Redesigning a minibinder against a ubiquitin-like protease domain protein

The surface this binder covers is built from helices, strands and loops, and mixes nonpolar and aromatic side chains with acidic ones. It belongs to a ubiquitin-like protease family profile domain-containing protein from Pseudomonadota.

Target sequence, possibly one domain of the protein: MDYLTIADDLVFRDEKTDERVVFNYFTWVEVIKGIIFKYTEKSKEDIDFLVLSHSLVKNANNNYISVVLCSHEVEYHWAMLIVYGELYWNHGVTQNEPDGYWDWETDYRKSNGLAEDSFVFID

Starting minibinder, 66 residues: SMTVWEQVVEKIEKAIATGDKDDILMALKYRHKFYKEQRDRGKKVTDKQRNIMRKFAKEYAPILLQ

All structures and outcomes here are computed predictions, and nothing is measured in a lab. The binder meets the target mainly through its second and third helices. Each trial makes substitutions in the running best, initially the starting design, and is compared with it.

Problem: Binder Leu28, in helix 2, rests against target His72. What does L28K do?

Solution: It is predicted to destabilize the complex, and no reliable pose emerges. A charge is probably ill suited to this packing site.

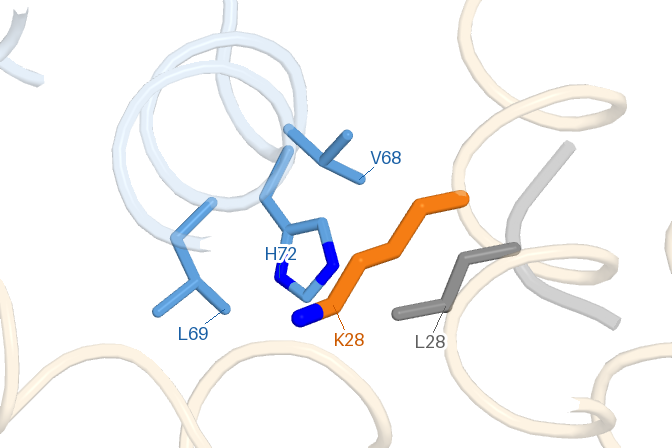
L28K near target Val68, Leu69 and His72, with the old side chain gray, the new one orange and target residues blue. Here and below, any dashes link polar atoms that lie close in one sampled model; some don't hold up in repeat predictions, and the text doesn't count them.

Problem: In helix 3, binder Arg50 and Arg54 form salt bridges with target Glu97 and Glu73, while Leu65 touches target Leu69. What follows from R50E+R54K+L65R?

Solution: The prediction is a destabilized complex with an uncertain pose. Glu50 may repel target Glu97, though any of the substitutions could contribute.

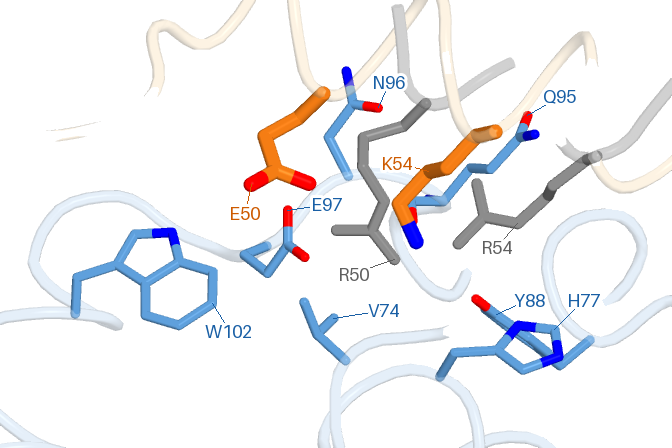
R54K and R50E near target His77, Asn96 and Glu97.

Problem: Binder Lys21 in helix 2 has no steady partner, Arg39 meets target Trp102 and Asp117, and Arg50 pairs with target Glu97. How does K21F+R39I+R50Y fare?

Solution: This set is predicted to destabilize the complex, and the binder cannot be placed confidently. Removing positive charges that face acids is a plausible cause.

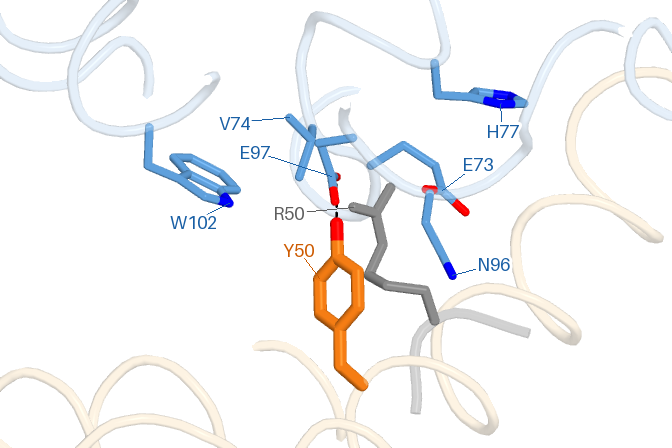
R50Y near target Val74, Asn96 and Glu97.

Problem: Binder Ile63, in helix 3, makes no steady target contact. What does I63K do?

Solution: It is predicted to stabilize the complex greatly and joins the running best. Lys63 also lacks a steady partner, but binder Arg31 gains a salt bridge to target Glu73, and His32 hydrogen-bonds to the backbone of target Ser71. Binder Asp22 no longer sits near target Asp14, a like charge. The effect appears indirect, perhaps a change in how the binder seats.

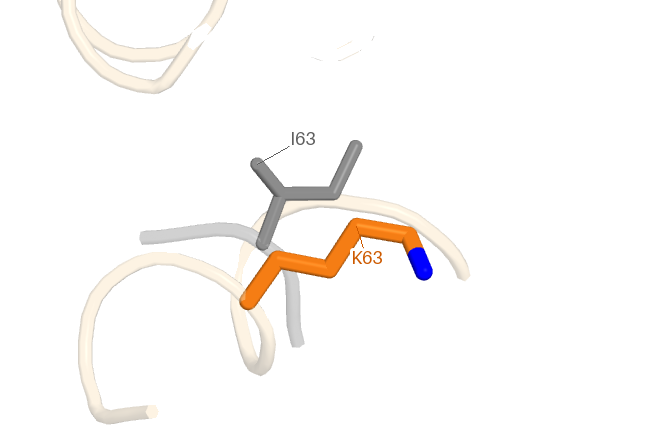
I63K, with no target residue close enough to draw.

Problem: Binder Ala57, in helix 3, grazes target His72. What about A57H?

Solution: Strong destabilization is predicted. His57 packs against and hydrogen-bonds to target His72, while binder Leu25 leaves target Ile65. The larger ring may shift the binder, but the contacts alone do not explain so large a loss.

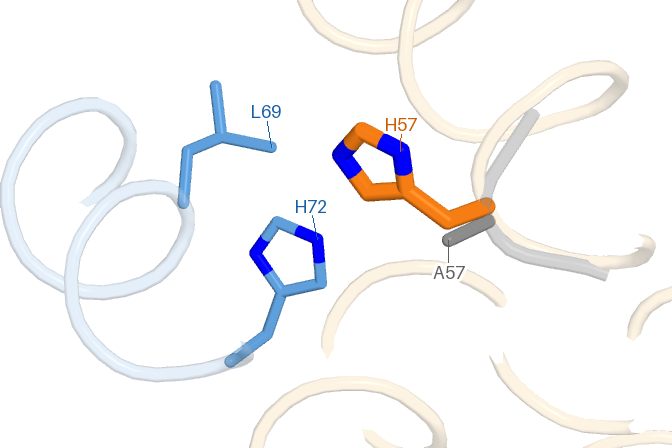
A57H near target Leu69 and His72.

Problem: In helix 2, binder Asp22 pairs with target Lys16, Leu25 touches target Ile65 and Val68, and His32 lies against target Ser71, Phe119 and Phe121. What does D22Q+L25W+H32R do?

Solution: It is predicted to destabilize the complex greatly. Gln22 trades the salt bridge for a hydrogen bond to target Asp14, Trp25 meets target Asp14, Tyr64 and Ile65, and Arg32 pairs with target Glu75 but approaches target Arg109. Tryptophan may be too bulky, though its effect is not isolated.

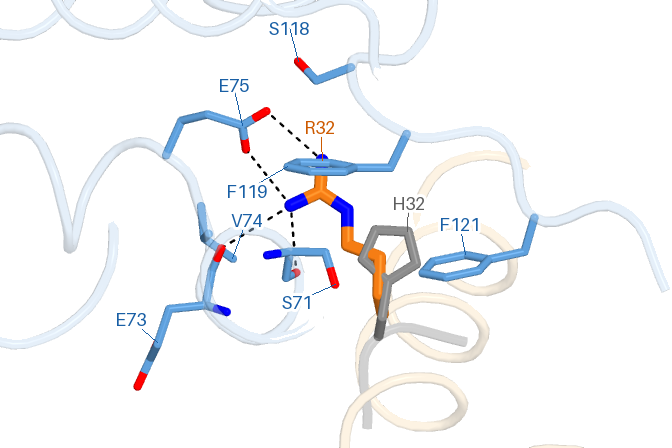
H32R near target Ser71, Glu75, Phe119 and Phe121.

Problem: Binder Arg31 in helix 2 and Arg54 both pair with target Glu73, and Arg50 with target Glu97. What follows from R31N+R50Q+R54G?

Solution: The complex is predicted to be far less stable, with no dependable pose. Losing these salt bridges together probably hurts, and glycine may also weaken helix 3.

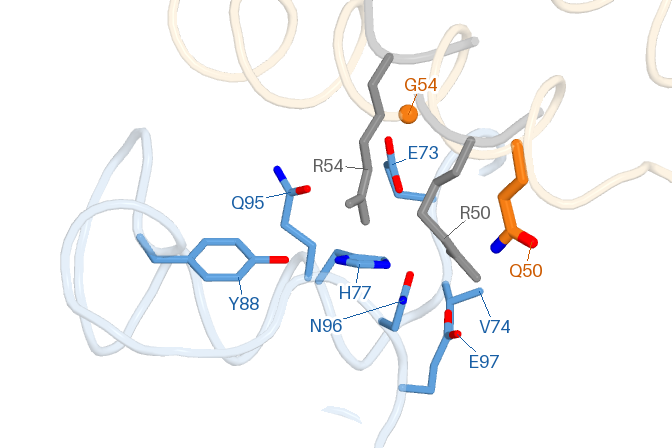
R50Q and R54G near target Glu73, Asn96 and Glu97.

Problem: Binder Asp22 pairs with target Lys16, Arg31 holds target His72 and Glu73, and Arg39 meets target Trp102 and Asp117. How does D22W+R31K+R39H fare?

Solution: It is predicted to stabilize the complex and becomes the running best. Trp22 and His39 keep the packing but lose the salt bridges. Lys31 retains its predecessor's contacts and adds a hydrogen bond to the side chain of target His72. That bond may help, though the credit belongs to the set.

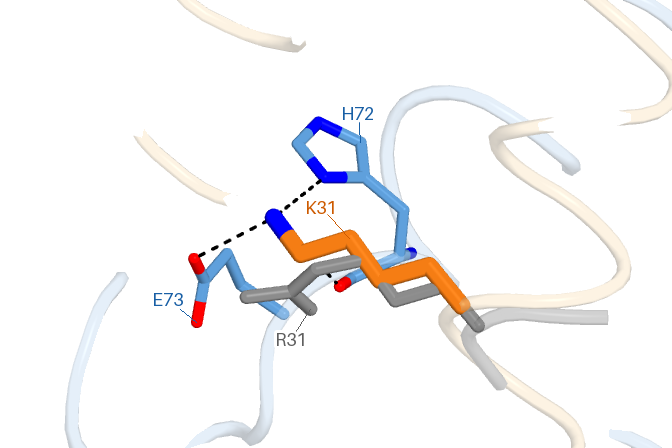
R31K near target His72 and Glu73.

Problem: Binder Tyr35, in helix 2, covers target His72, Glu73 and Val74. Arg54 bonds to target Glu73, His77 and Gln95, and Leu65 touches target Leu69. What does Y35M+R54Y+L65W do?

Solution: A large destabilization is predicted. Trp65 still meets target Leu69, but Met35 and Tyr54 only brush the surface. Giving up both of their bonds to target Glu73 is a likely cost.

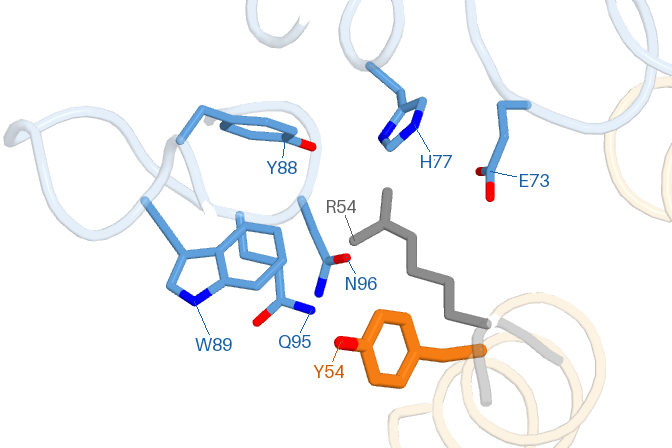
R54Y near target Glu73, His77, Trp89 and Gln95.

Problem: Binder Lys29, in helix 2, bonds to target Glu19 and Tyr64, Tyr35 bonds to target Glu73, and Ala57 skims target His72. What about K29A+Y35W+A57K?

Solution: Together they are predicted to destabilize the complex severely, leaving the pose unresolved. Alanine cannot make lysine's bonds, and the two larger side chains may crowd target His72.

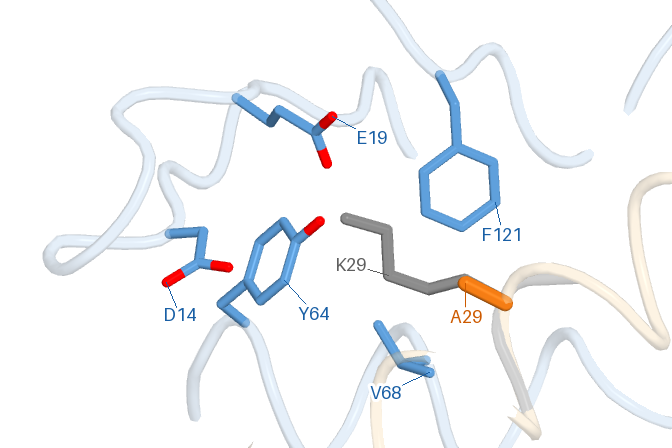
K29A, overlaid on the earlier design's pose, near target Glu19, Tyr64, Val68 and Phe121.

Problem: Binder Trp22 leans on target Lys16 and His39 on target Trp102, while Ala57 grazes target His72. What follows from W22D+H39R+A57S?

Solution: The set is predicted to stabilize the complex and is carried forward. Two substitutions restore starting residues: Asp22 again pairs with target Lys16, and Arg39 bridges to target Glu105 and Asp117, despite nearby target Arg109. Ser57 makes only faint contact. The salt bridges plausibly help, but their effect is not separated from serine's.

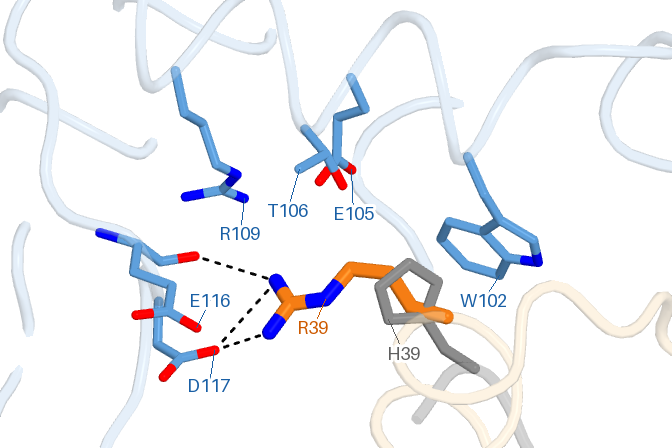
H39R near target Trp102, Glu105, Arg109 and Asp117.

Problem: Binder Gln38 in helix 2 brushes target Trp102, while Lys48 and Asn51 in the binder's helix 3 have no steady partners. What does Q38K+K48D+N51R do?

Solution: Predicted stability is about unchanged, so the running best stays. None of the new side chains engages the target steadily, which probably explains the tolerance.

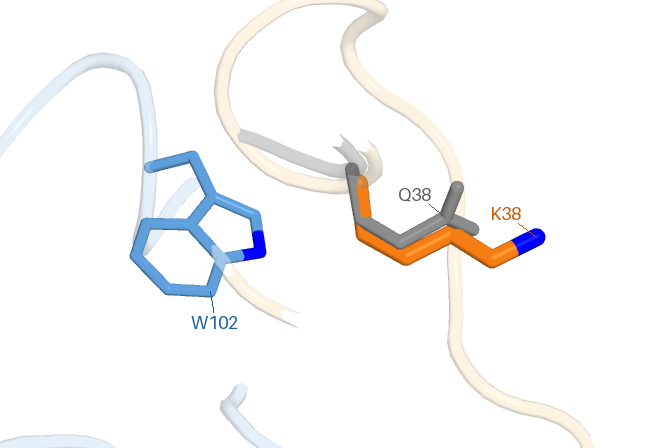
Q38K near target Trp102.

Problem: Binder Lys31 hydrogen-bonds to target His72 and pairs with target Glu73. How does K31I fare?

Solution: It is predicted to leave stability much the same and is not kept. Ile31 retains only the packing against target His72, while binder Ser57 gains a hydrogen bond to that residue, perhaps compensating.

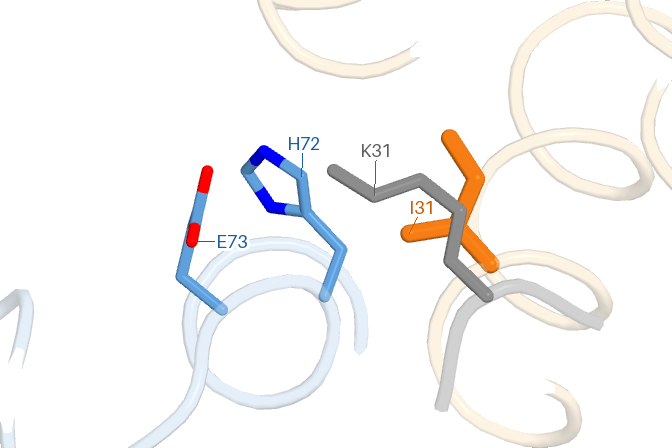
K31I near target His72 and Glu73.

Problem: Binder Lys31 holds target His72 and Glu73, Gln38 skims target Trp102, and Lys43, in a binder loop, bonds to that tryptophan through its backbone. What about K31Q+Q38M+K43E?

Solution: No clear change in stability is predicted. Gln31 rests against target His72, Met38 remains marginal and Glu43 keeps the backbone bond. Position 31 again seems able to do without a charge.

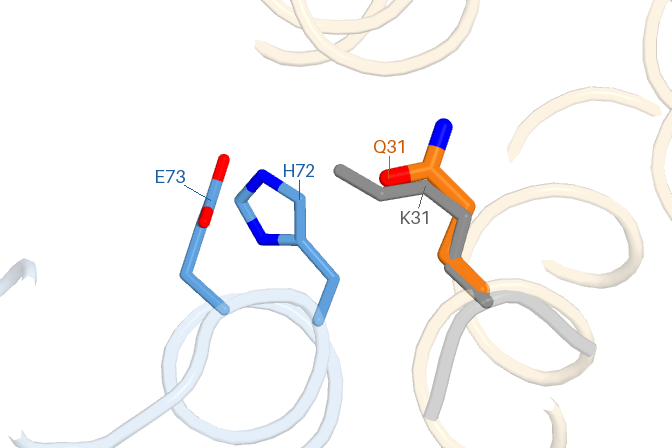
K31Q near target His72 and Glu73.

Problem: Binder His32 lies against target Ser71, Phe119 and Phe121, Lys43 bonds to target Trp102, and Asn51 has no steady partner. What does H32R+K43D+N51F do?

Solution: The complex is predicted to be about as stable as before. Arg32 preserves the packing and pairs with target Glu75, perhaps offset by nearby target Arg109. Asp43 keeps the backbone bond, and Phe51 finds no partner. This suggests that the loss with D22Q+L25W+H32R owes more to positions 22 and 25, although the backgrounds differ.

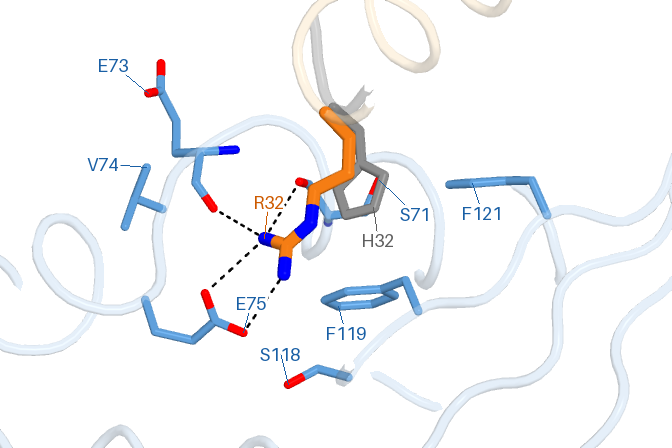
H32R beside target Ser71, Glu75, Phe119 and Phe121.

Problem: Binder Lys36 in helix 2, Arg50 and Arg54 pair with target Asp117, Glu97 and Glu73, respectively. What follows from K36R+R50F+R54F?

Solution: The predicted effect on stability is roughly neutral. Arg36 keeps its salt bridge, Phe50 lies against target Gln95 and Asn96, and Phe54 meets target Trp89. Aromatic packing may make up for the lost charge pairs.

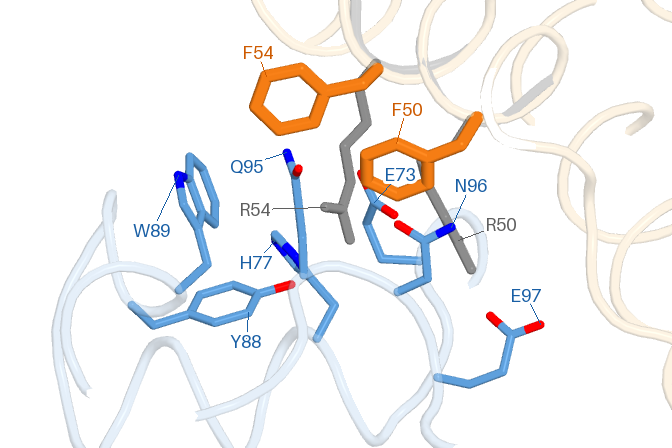
R54F and R50F near target Trp89, Gln95 and Asn96.

Problem: Binder Leu28 still rests against target His72. How does L28Y fare?

Solution: It is predicted to destabilize the complex. Tyr28 reaches target Leu69 as well as His72, but binder Lys31, Arg39 and Lys43 each lose a hydrogen bond involving backbone. Since lysine also fares worse here, the site probably prefers leucine's moderate size and nonpolar character.

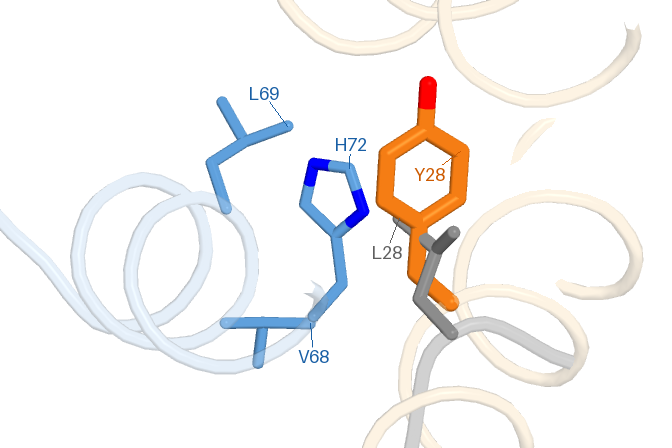
L28Y near target Val68, Leu69 and His72.

Problem: Binder His32 bonds to the backbone of target Ser71, Lys43 bonds to target Trp102, and Leu64 in helix 3 touches target Ile65 and Leu69. What does H32Y+K43Y+L64F do?

Solution: Destabilization is predicted. Tyr32 bonds to the backbone of target Phe119 instead, and Tyr43 loses contact. Phe64 keeps its partners, but binder Leu65 leaves target Leu69. The added bulk may disturb the fit, with no single substitution clearly responsible.

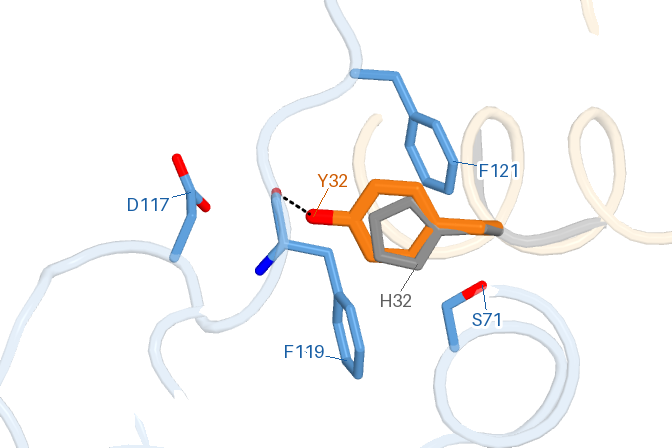
H32Y near target Ser71, Phe119 and Phe121.

The overall best design carries R31K+A57S+I63K and is predicted to form a far more stable complex than the starting design.

Final sequence: SMTVWEQVVEKIEKAIATGDKDDILMALKYKHKFYKEQRDRGKKVTDKQRNIMRKFSKEYAPKLLQ

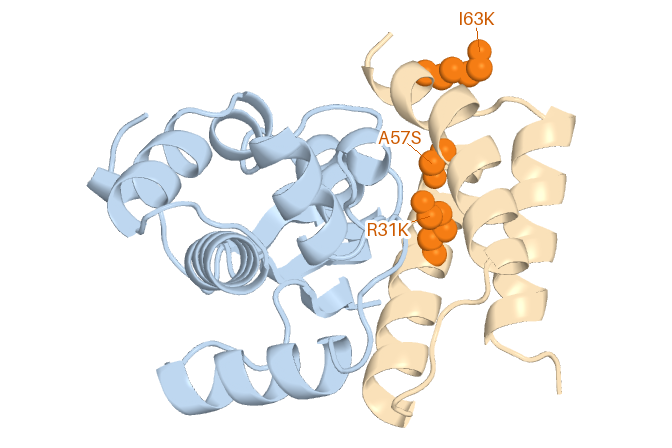
The whole final complex, with the target pale blue, the binder pale orange and side chains that differ from the start as orange spheres.

The predictions favor a binder that surrounds target His72 and Glu73 with Leu28, Tyr35 and a side chain at 31, where lysine, isoleucine and glutamine all serve. Binder leucines at 25, 64 and 65 cover the nonpolar patch of target Ile65, Val68 and Leu69. Histidine or arginine at binder position 32 covers target Phe119 and Phe121.

Around this center, they favor complementary charges: binder Asp22 for target Lys16, and positive side chains at 29, 36, 39, 50 and 54 for the target's acids, although phenylalanines at 50 and 54 are tolerated together alongside K36R. Lysine is preferred to isoleucine at 63, despite making no steady contact, and position 57 appears best kept small. The predictions argue against charge or extra bulk at 28, large residues at 57, and removing several salt bridges without supplying new packing.